The target is the damage-inducible protein DinB from Salisediminibacterium, or possibly one domain of it. Its site combines a helical surface with a neighbouring stretch of strand and loop, and the binder is a nanobody.

Target sequence: MYRRINDFRLDWLASVNKAEQVIDTITDETMDQAMEAGHNTLGSLAWHLTQSAFGIGRMLEVPVKPPAAEEQPKTAEELLAHYHNTAESLELGILQHVKDDMLEDRVHFAGEEMAKGQLLRMIIDHQTHHIGQMTVLLRQAGLKVPGIMGPTKEDIEAKRAQSH

Starting nanobody: QVQLVETGGGLVQAGGSLRLSCAASGNILSIFVMGWFRQAPGKQRELVAAIIDDGITNYADSVKGRFTISRDNTKGSVYLQMNSLKPEDTAVYYCAALGWSSRTNEFDYWGRGTQVTVSS

This is the structural model for those sequences.
Amino acid sequence: MYRRINDFRLDWLASVNKAEQVIDTITDETMDQAMEAGHNTLGSLAWHLTQSAFGIGRMLEVPVKPPAAEEQPKTAEELLAHYHNTAESLELGILQHVKDDMLEDRVHFAGEEMAKGQLLRMIIDHQTHHIGQMTVLLRQAGLKVPGIMGPTKEDIEAKRAQSH
Amino acid sequence: QVQLVETGGGLVQAGGSLRLSCAASGNILSIFVMGWFRQAPGKQRELVAAIIDDGITNYADSVKGRFTISRDNTKGSVYLQMNSLKPEDTAVYYCAALGWSSRTNEFDYWGRGTQVTVSS
């Protein structure tokens, strides 16, 4: 649970940066990459991150713009643009409307009740989980995986090539 | 979109048990909360139990300790195990869901319902 809004702000900025790096590696040709047919794709996971950023803002009762599209965008460029716009809208809504003394206030949604600070913790964990899923799918699609939680094999190999 | 289908309703004697199942189809990744409601004749529809994507559960006081909600995220299914059934539990039981992209904080998706009848 967050008890200081500035702690959330720092985590959100880092989480969004990681999400954008991962989404930016998706191409129109790889958007349908899944572990198997009928499973989540790179495109569906990226779109889900956009929808959940909107959903959290709605549950927090902060002003956040809904994504302009109702369905998953058809291009990788649109996927990234929608995520960027929605994540930025959520950040601004939280910065303007949520203070430290509100983080223990409870919100109600569909038969559940949570503190605002609990809900803010959940979106960070939710993004981290799906970013992890996407890095595996990027490898399966033959794409370069960004160094999200440390250097990749590609980063280490590039460093060794520069040393020699 | 999401579609919800309930099964497992029927007639049971007081003190008996039933297990309701709800299968979600369509964009199941978009589902954040699943729950069970019931409506008896001449009564308002009431929440019975809810479960979030993270596994946190909530129960109406009238069913606490007798009913258990559970969720299989792999199948997109939610279950309601109903034990120690009473005639007062007689109702149509509805599965419901709240999506991440919903415009409100109220359940968006509803099943058609399944009848549960508890005889004395």

Numbering is sequential along each chain, without antibody conventions. All structures and binding effects here come from calculation, not experiment.

At the start, binder L29 in CDR1 lies against target N40, S44, L45 and H48. In CDR3, binder W100 rests among target H48, S52, I56, M59 and H126, while the loop's backbone and N105 hydrogen-bond to target R58. CDR2 meets target G111 and E112. Each variant mutates the incumbent, the best design so far, and is compared with it.

The first variant combines L29T, F32S, I51E and L98E, and predicted binding is greatly reduced. No reliable pose emerges. The mutations put polar groups where binder L29 meets target L45 and H48, F32 meets target M59, F109 and M122, and L98 meets target F109 and A110; binder I51 only grazes target E112. Lost hydrophobic contact is a plausible cause.

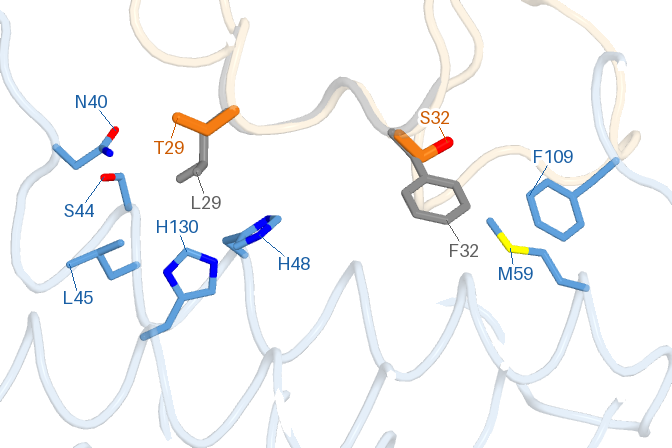
L29T and F32S, laid onto the earlier design's pose near target L45, H48, M59 and F109, with old side chains gray, new ones orange and target residues blue. Here and below, any dashes link polar atoms that lie close in one sampled model; some don't hold up in repeat predictions, and the text doesn't count them.

With T104S and N105G in CDR3, the modelled interface deteriorates. Binder N105 hydrogen-bonds to target R58, touches M59 and F109, and pairs backbone to backbone with A110. Glycine keeps only faint contact, while binder position 104 loses its backbone bond to target R58 and W100 leaves target M59. The loop appears to loosen.

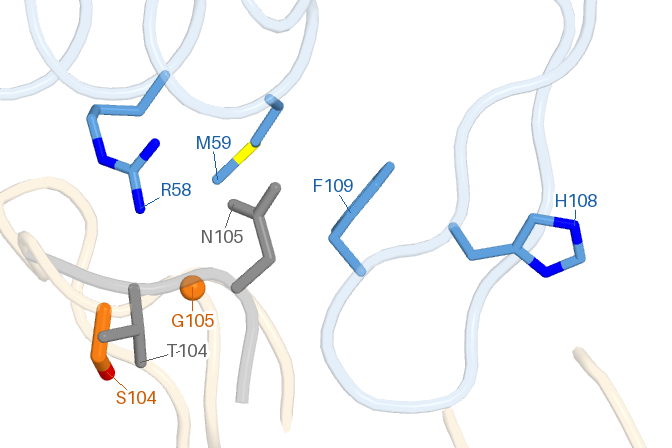
N105G and T104S with target R58, M59 and F109.

Introducing L29F, L98A, T104V and N105W is predicted to destabilize the complex severely, and the binder cannot be placed with confidence. Large rings at binder positions 29 and 105 may crowd the target, while alanine at 98 offers target F109 less surface. These effects cannot be separated.

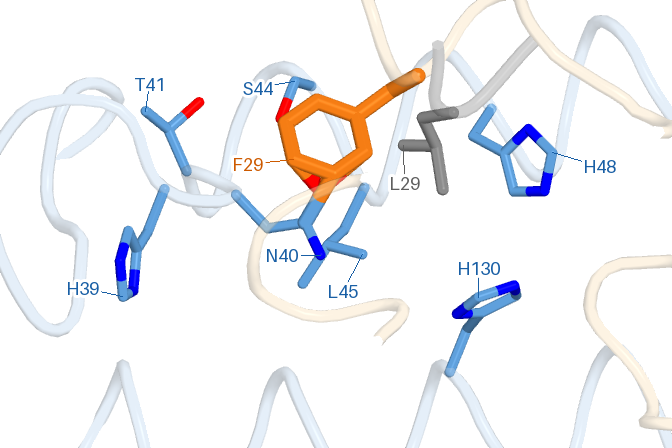
L29F with target N40, S44, L45 and H48.

F32L alone makes predicted binding stronger. Leucine in CDR1 keeps the phenylalanine's contacts with target M59 and F109 but gives up M122, and the backbone of binder G99 gains a hydrogen bond to target R58. A smaller hydrophobic side chain may let CDR3 settle more favorably. This variant becomes the incumbent.

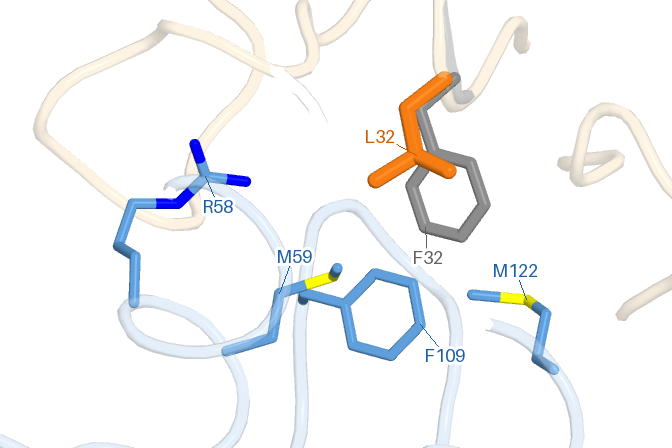
F32L with target R58, M59, F109 and M122.

When S30D and D54F are added, the modelled interface improves, and both are carried forward. Binder position 30 only skims target Q51, before and after. In CDR2, the aspartate hardly reaches target M122, whereas phenylalanine lies against M122 and H126. Binder I52 also gains target M122, and N105 gains contact with target R58. An aromatic ring suits methionine and histidine neighbours and is the likelier contributor, though neither mutation is tested alone.

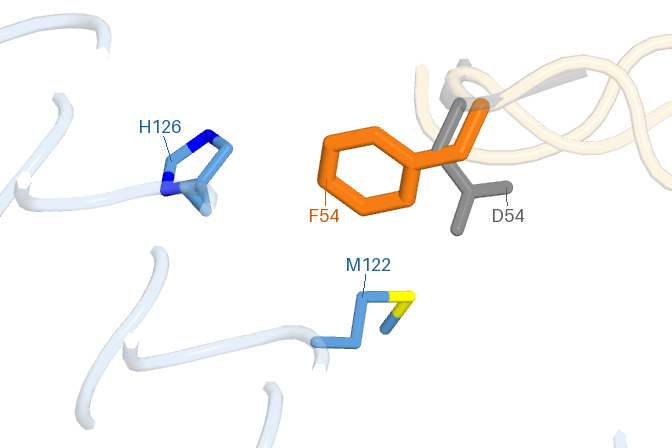
D54F with target M122 and H126.

For L29T, G99E, S101H and R103D, predicted binding is much weaker. Binder T29 hydrogen-bonds to target N40 but loses S44, L45 and the backbone bond that leucine had been making to H48. In CDR3, E99 loses its backbone bond to target R58, and D103 gives up target F54 and P66. Binder H101 adds a hydrogen bond to target Q51, but the new polar contacts apparently cannot offset the losses.

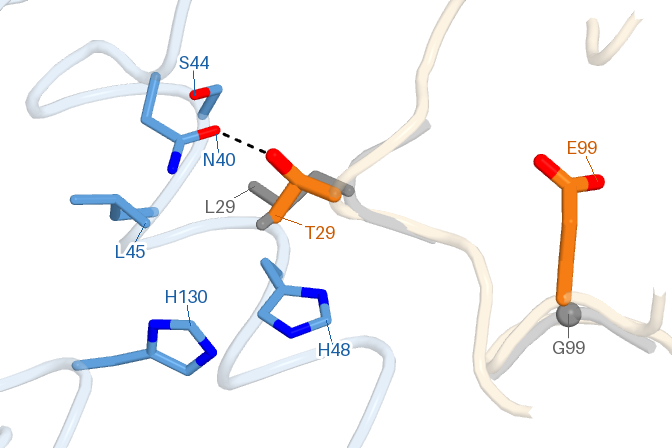
L29T and G99E with target N40, S44, L45 and H48.

T104S by itself leaves predicted binding essentially unchanged and is not kept. Either residue bonds to target R58 through its backbone, so threonine's methyl group seems dispensable. This points to N105G as the likelier cause of the earlier pair's decline.

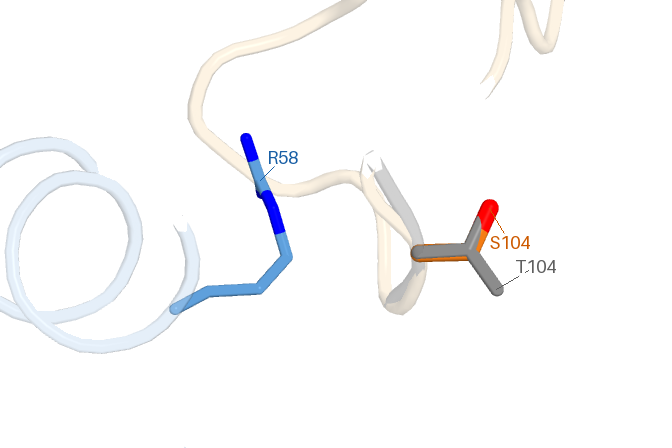
T104S with target R58.

Under L29S, W100N, T104E and N105W, the modelled interface deteriorates sharply, with no trustworthy pose. Binder W100 has a broad footprint, touching target H48, S52, I56, M59, M122 and H126, and asparagine is probably too small and polar to cover it. However, L29 and N105 are lost too, so the tryptophan's share is unknown.

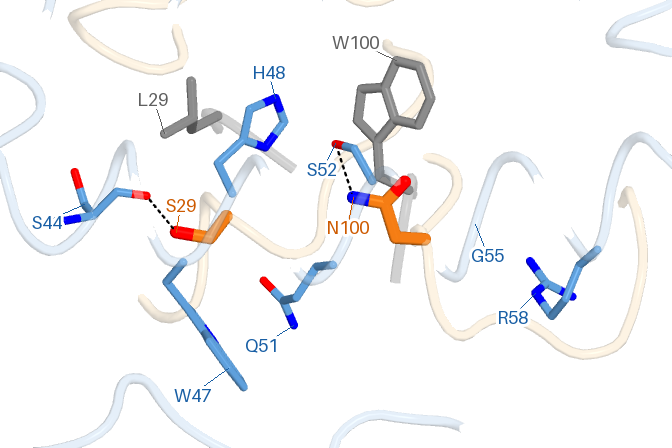
W100N and L29S with target S44, H48, S52 and R58.

After F107S in CDR3, predicted binding is about the same, and the incumbent stays. Serine scarcely reaches target A110, which the ring touched, while binder A50 gains contact with target G111 and E112. The ring appears unnecessary.

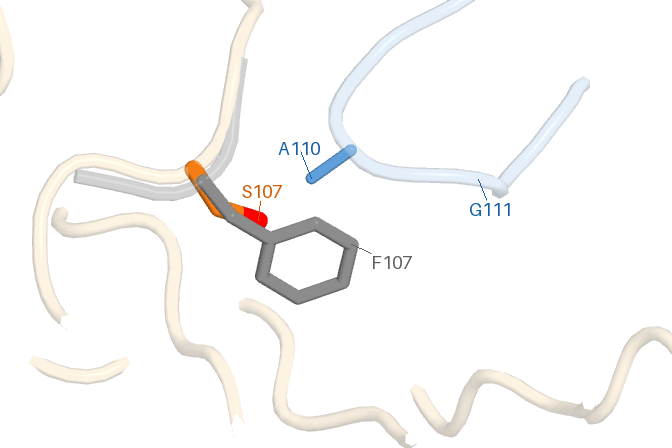
F107S with target A110 and G111.

The combination of L32V, I56P, T104S and F107S is predicted to stabilize the complex, and all four enter the incumbent. Binder V32 keeps target M59 but loses F109. In CDR2, P56 gives up isoleucine's contact with target M114, which binder F54 now touches. Binder S104 retains its backbone bond, and A50 gains target G111 and E112 as S107 withdraws from target A110. Meanwhile, binder L29 loses target S44 and L45, and I52 loses target M122. This mixed exchange does not readily explain the gain. Since the serines are each neutral alone, L32V or I56P may be responsible.

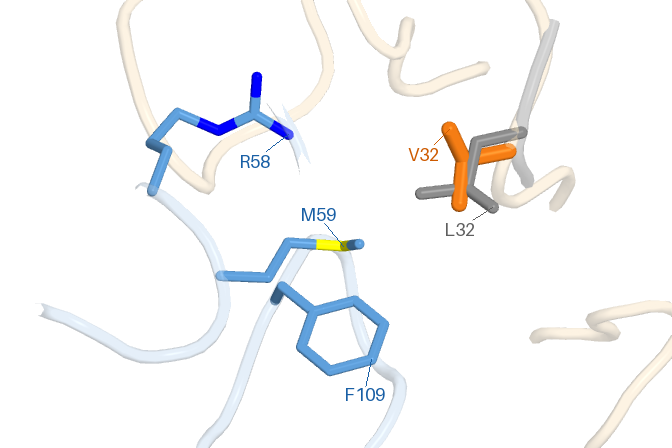
L32V with target R58, M59 and F109.

Predicted binding with I52N, S101E, S104D and N105G is far weaker, and the pose is uncertain. The binder gives up isoleucine's hydrophobic contact with target F109 and E112, along with the N105 amide. Adding acidic residues near target R58 evidently does not compensate in this combination.

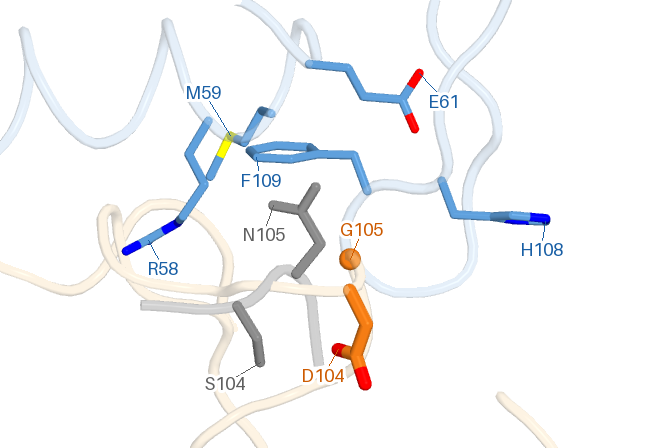
N105G and S104D with target R58, M59, E61 and F109.

Together, N58Y, G99D, R103Y and N105F leave predicted binding heavily reduced, without a dependable pose. Binder N58 in CDR2 normally hydrogen-bonds to the backbone of target G111, and N105 bonds to target R58. Rings may fit poorly in place of these compact amides, and aspartate at 99 may constrain the CDR3 backbone.

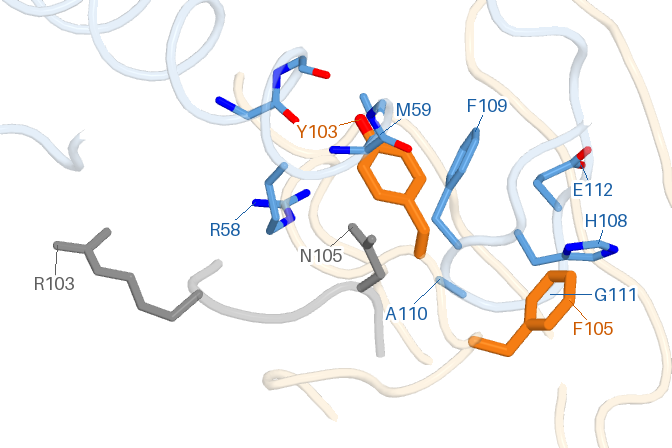
N105F and R103Y, laid onto the earlier design's pose near target R58, M59, F109 and A110.

L29I with S102Y is predicted to destabilize the complex greatly, and no convincing arrangement is found. Isoleucine branches closer to the backbone than leucine, which could alter the fit against target H48. Alternatively, tyrosine could disturb the CDR3 segment where binder S102 bonds to target R58 through its backbone.

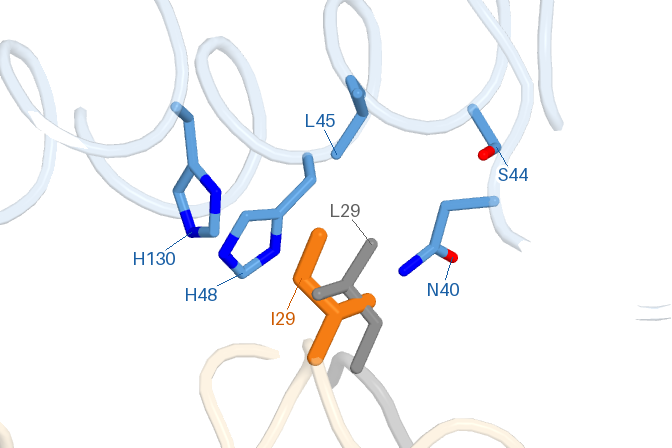
L29I with target N40, L45 and H48.

The modelled interface for N58F, L98G, N105F and S107V deteriorates drastically, leaving the binder's position unresolved. Phenylalanine cannot make either asparagine's side-chain hydrogen bonds, and glycine removes the leucine that meets target F109 and A110. Those losses probably outweigh the change at binder position 107, which makes little contact.

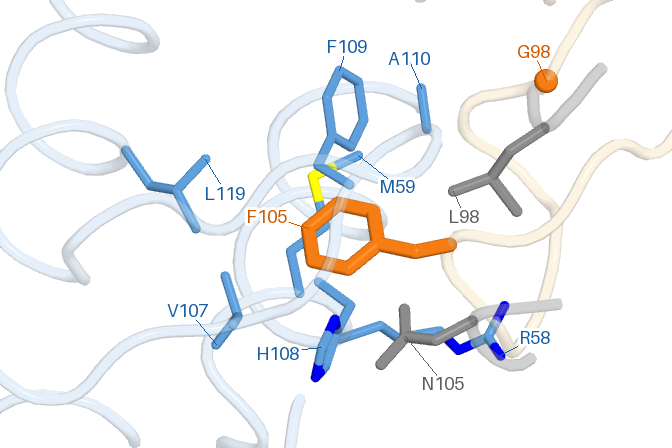
N105F and L98G with target R58, M59, F109 and A110.

With A50T, L98Y, S104N and N105K, predicted binding is reduced. Binder T50 adds a hydrogen bond to target E112, Y98 bonds to target R58 and reaches M59, and N104 keeps its backbone bond. Binder K105 stays paired with target A110 but trades its R58 bonds for a salt bridge to E61 and a bond to the H108 backbone. Binder L47 and S101 lose target G111 and Q51, respectively. The new bonds seem a poor substitute for the original arrangement.

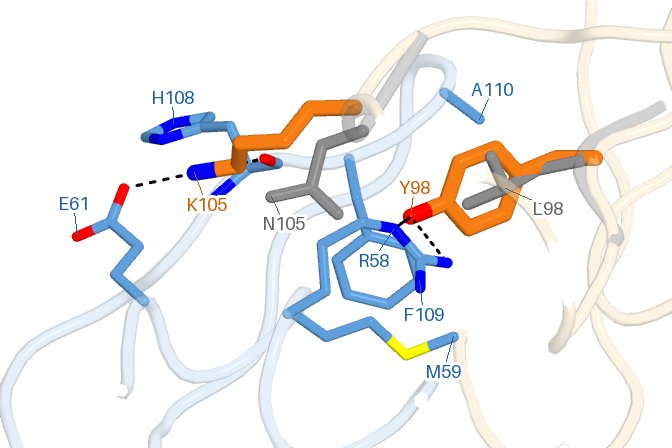
N105K and L98Y with target R58, E61, H108 and F109.

Mutating L29H, L98H, S101D and R103L makes predicted binding much weaker, with no credible pose. More polar histidines replace the leucines facing target H48 and F109, while the binder side chains meeting target Q51, F54 and P66 also change. No single cause can be assigned.

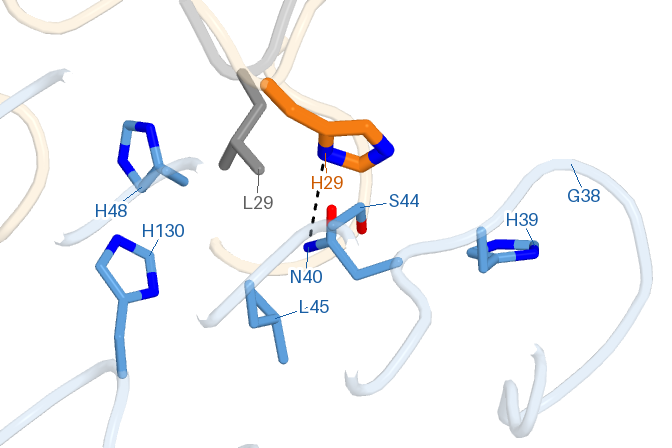
L29H with target N40, L45 and H48.

The pair L29Y and S101N brings a large drop in predicted binding. Binder Y29 touches target N40 instead of H48, and N101 only brushes target Q51, where serine made closer contact. Both changes appear to weaken the modelled hold on this helix.

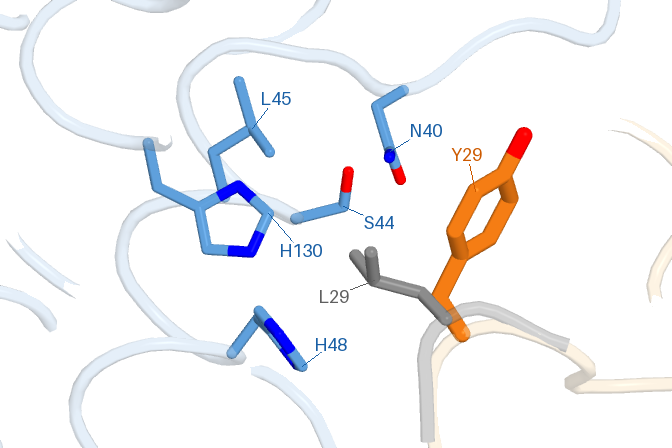
L29Y with target N40, S44 and H48.

On its own, A50T leaves predicted binding effectively unchanged and is not adopted. Threonine in CDR2 keeps alanine's contacts with target G111 and E112 and adds a hydrogen bond to E112, which may merely replace bonds to water. The decline in the earlier variant containing A50T therefore probably comes from its CDR3 mutations.

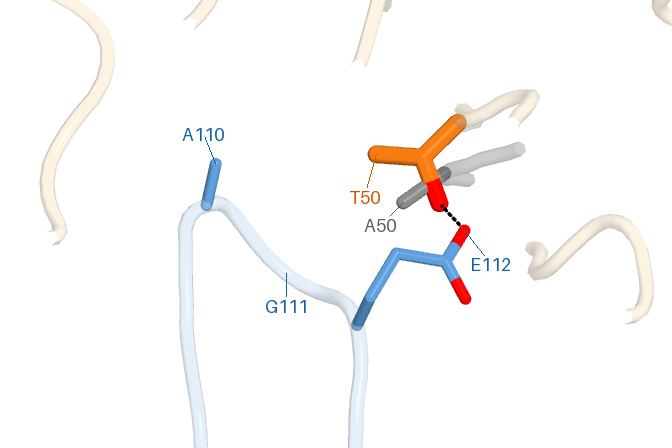
A50T with target A110, G111 and E112.

The best design overall carries S30D, F32V, D54F, I56P, T104S and F107S relative to the start. Its pose is modelled with confidence, and its predicted binding is far stronger.

Final nanobody: QVQLVETGGGLVQAGGSLRLSCAASGNILDIVVMGWFRQAPGKQRELVAAIIDFGPTNYADSVKGRFTISRDNTKGSVYLQMNSLKPEDTAVYYCAALGWSSRSNESDYWGRGTQVTVSS

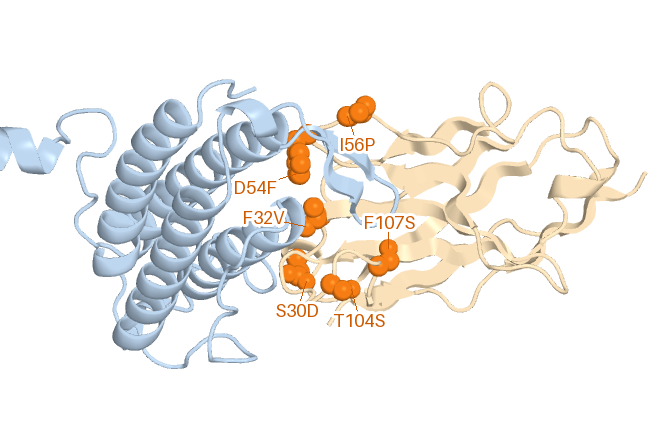
The whole final complex, with the target pale blue, the binder pale orange and side chains that differ from the start as orange spheres.

Against this target, the predictions favor a CDR3 that sets W100 among the target's helices and engages target R58 through the backbone at binder positions 99, 100, 102 and 104. They favor asparagine at binder position 105, bridging target R58 and A110, leucine at 29 against target H48, and leucine at 98 against target F109 and A110. Every variant replacing L29, L98, W100 or N105 has weaker predicted binding, although each includes other mutations.

Around this core, the models prefer an aliphatic residue smaller than phenylalanine at binder position 32, beside target M59. The best design also places an aromatic ring at 54 against target M114 and M122, and retains I52 and N58 along the target's 109–112 segment. Serine is tolerated at binder positions 104 and 107, as is threonine at 50. The predictions argue against crowding the CDR3 backbone with bulky or acidic residues, and against trading established hydrophobic contacts for extra polar bonds.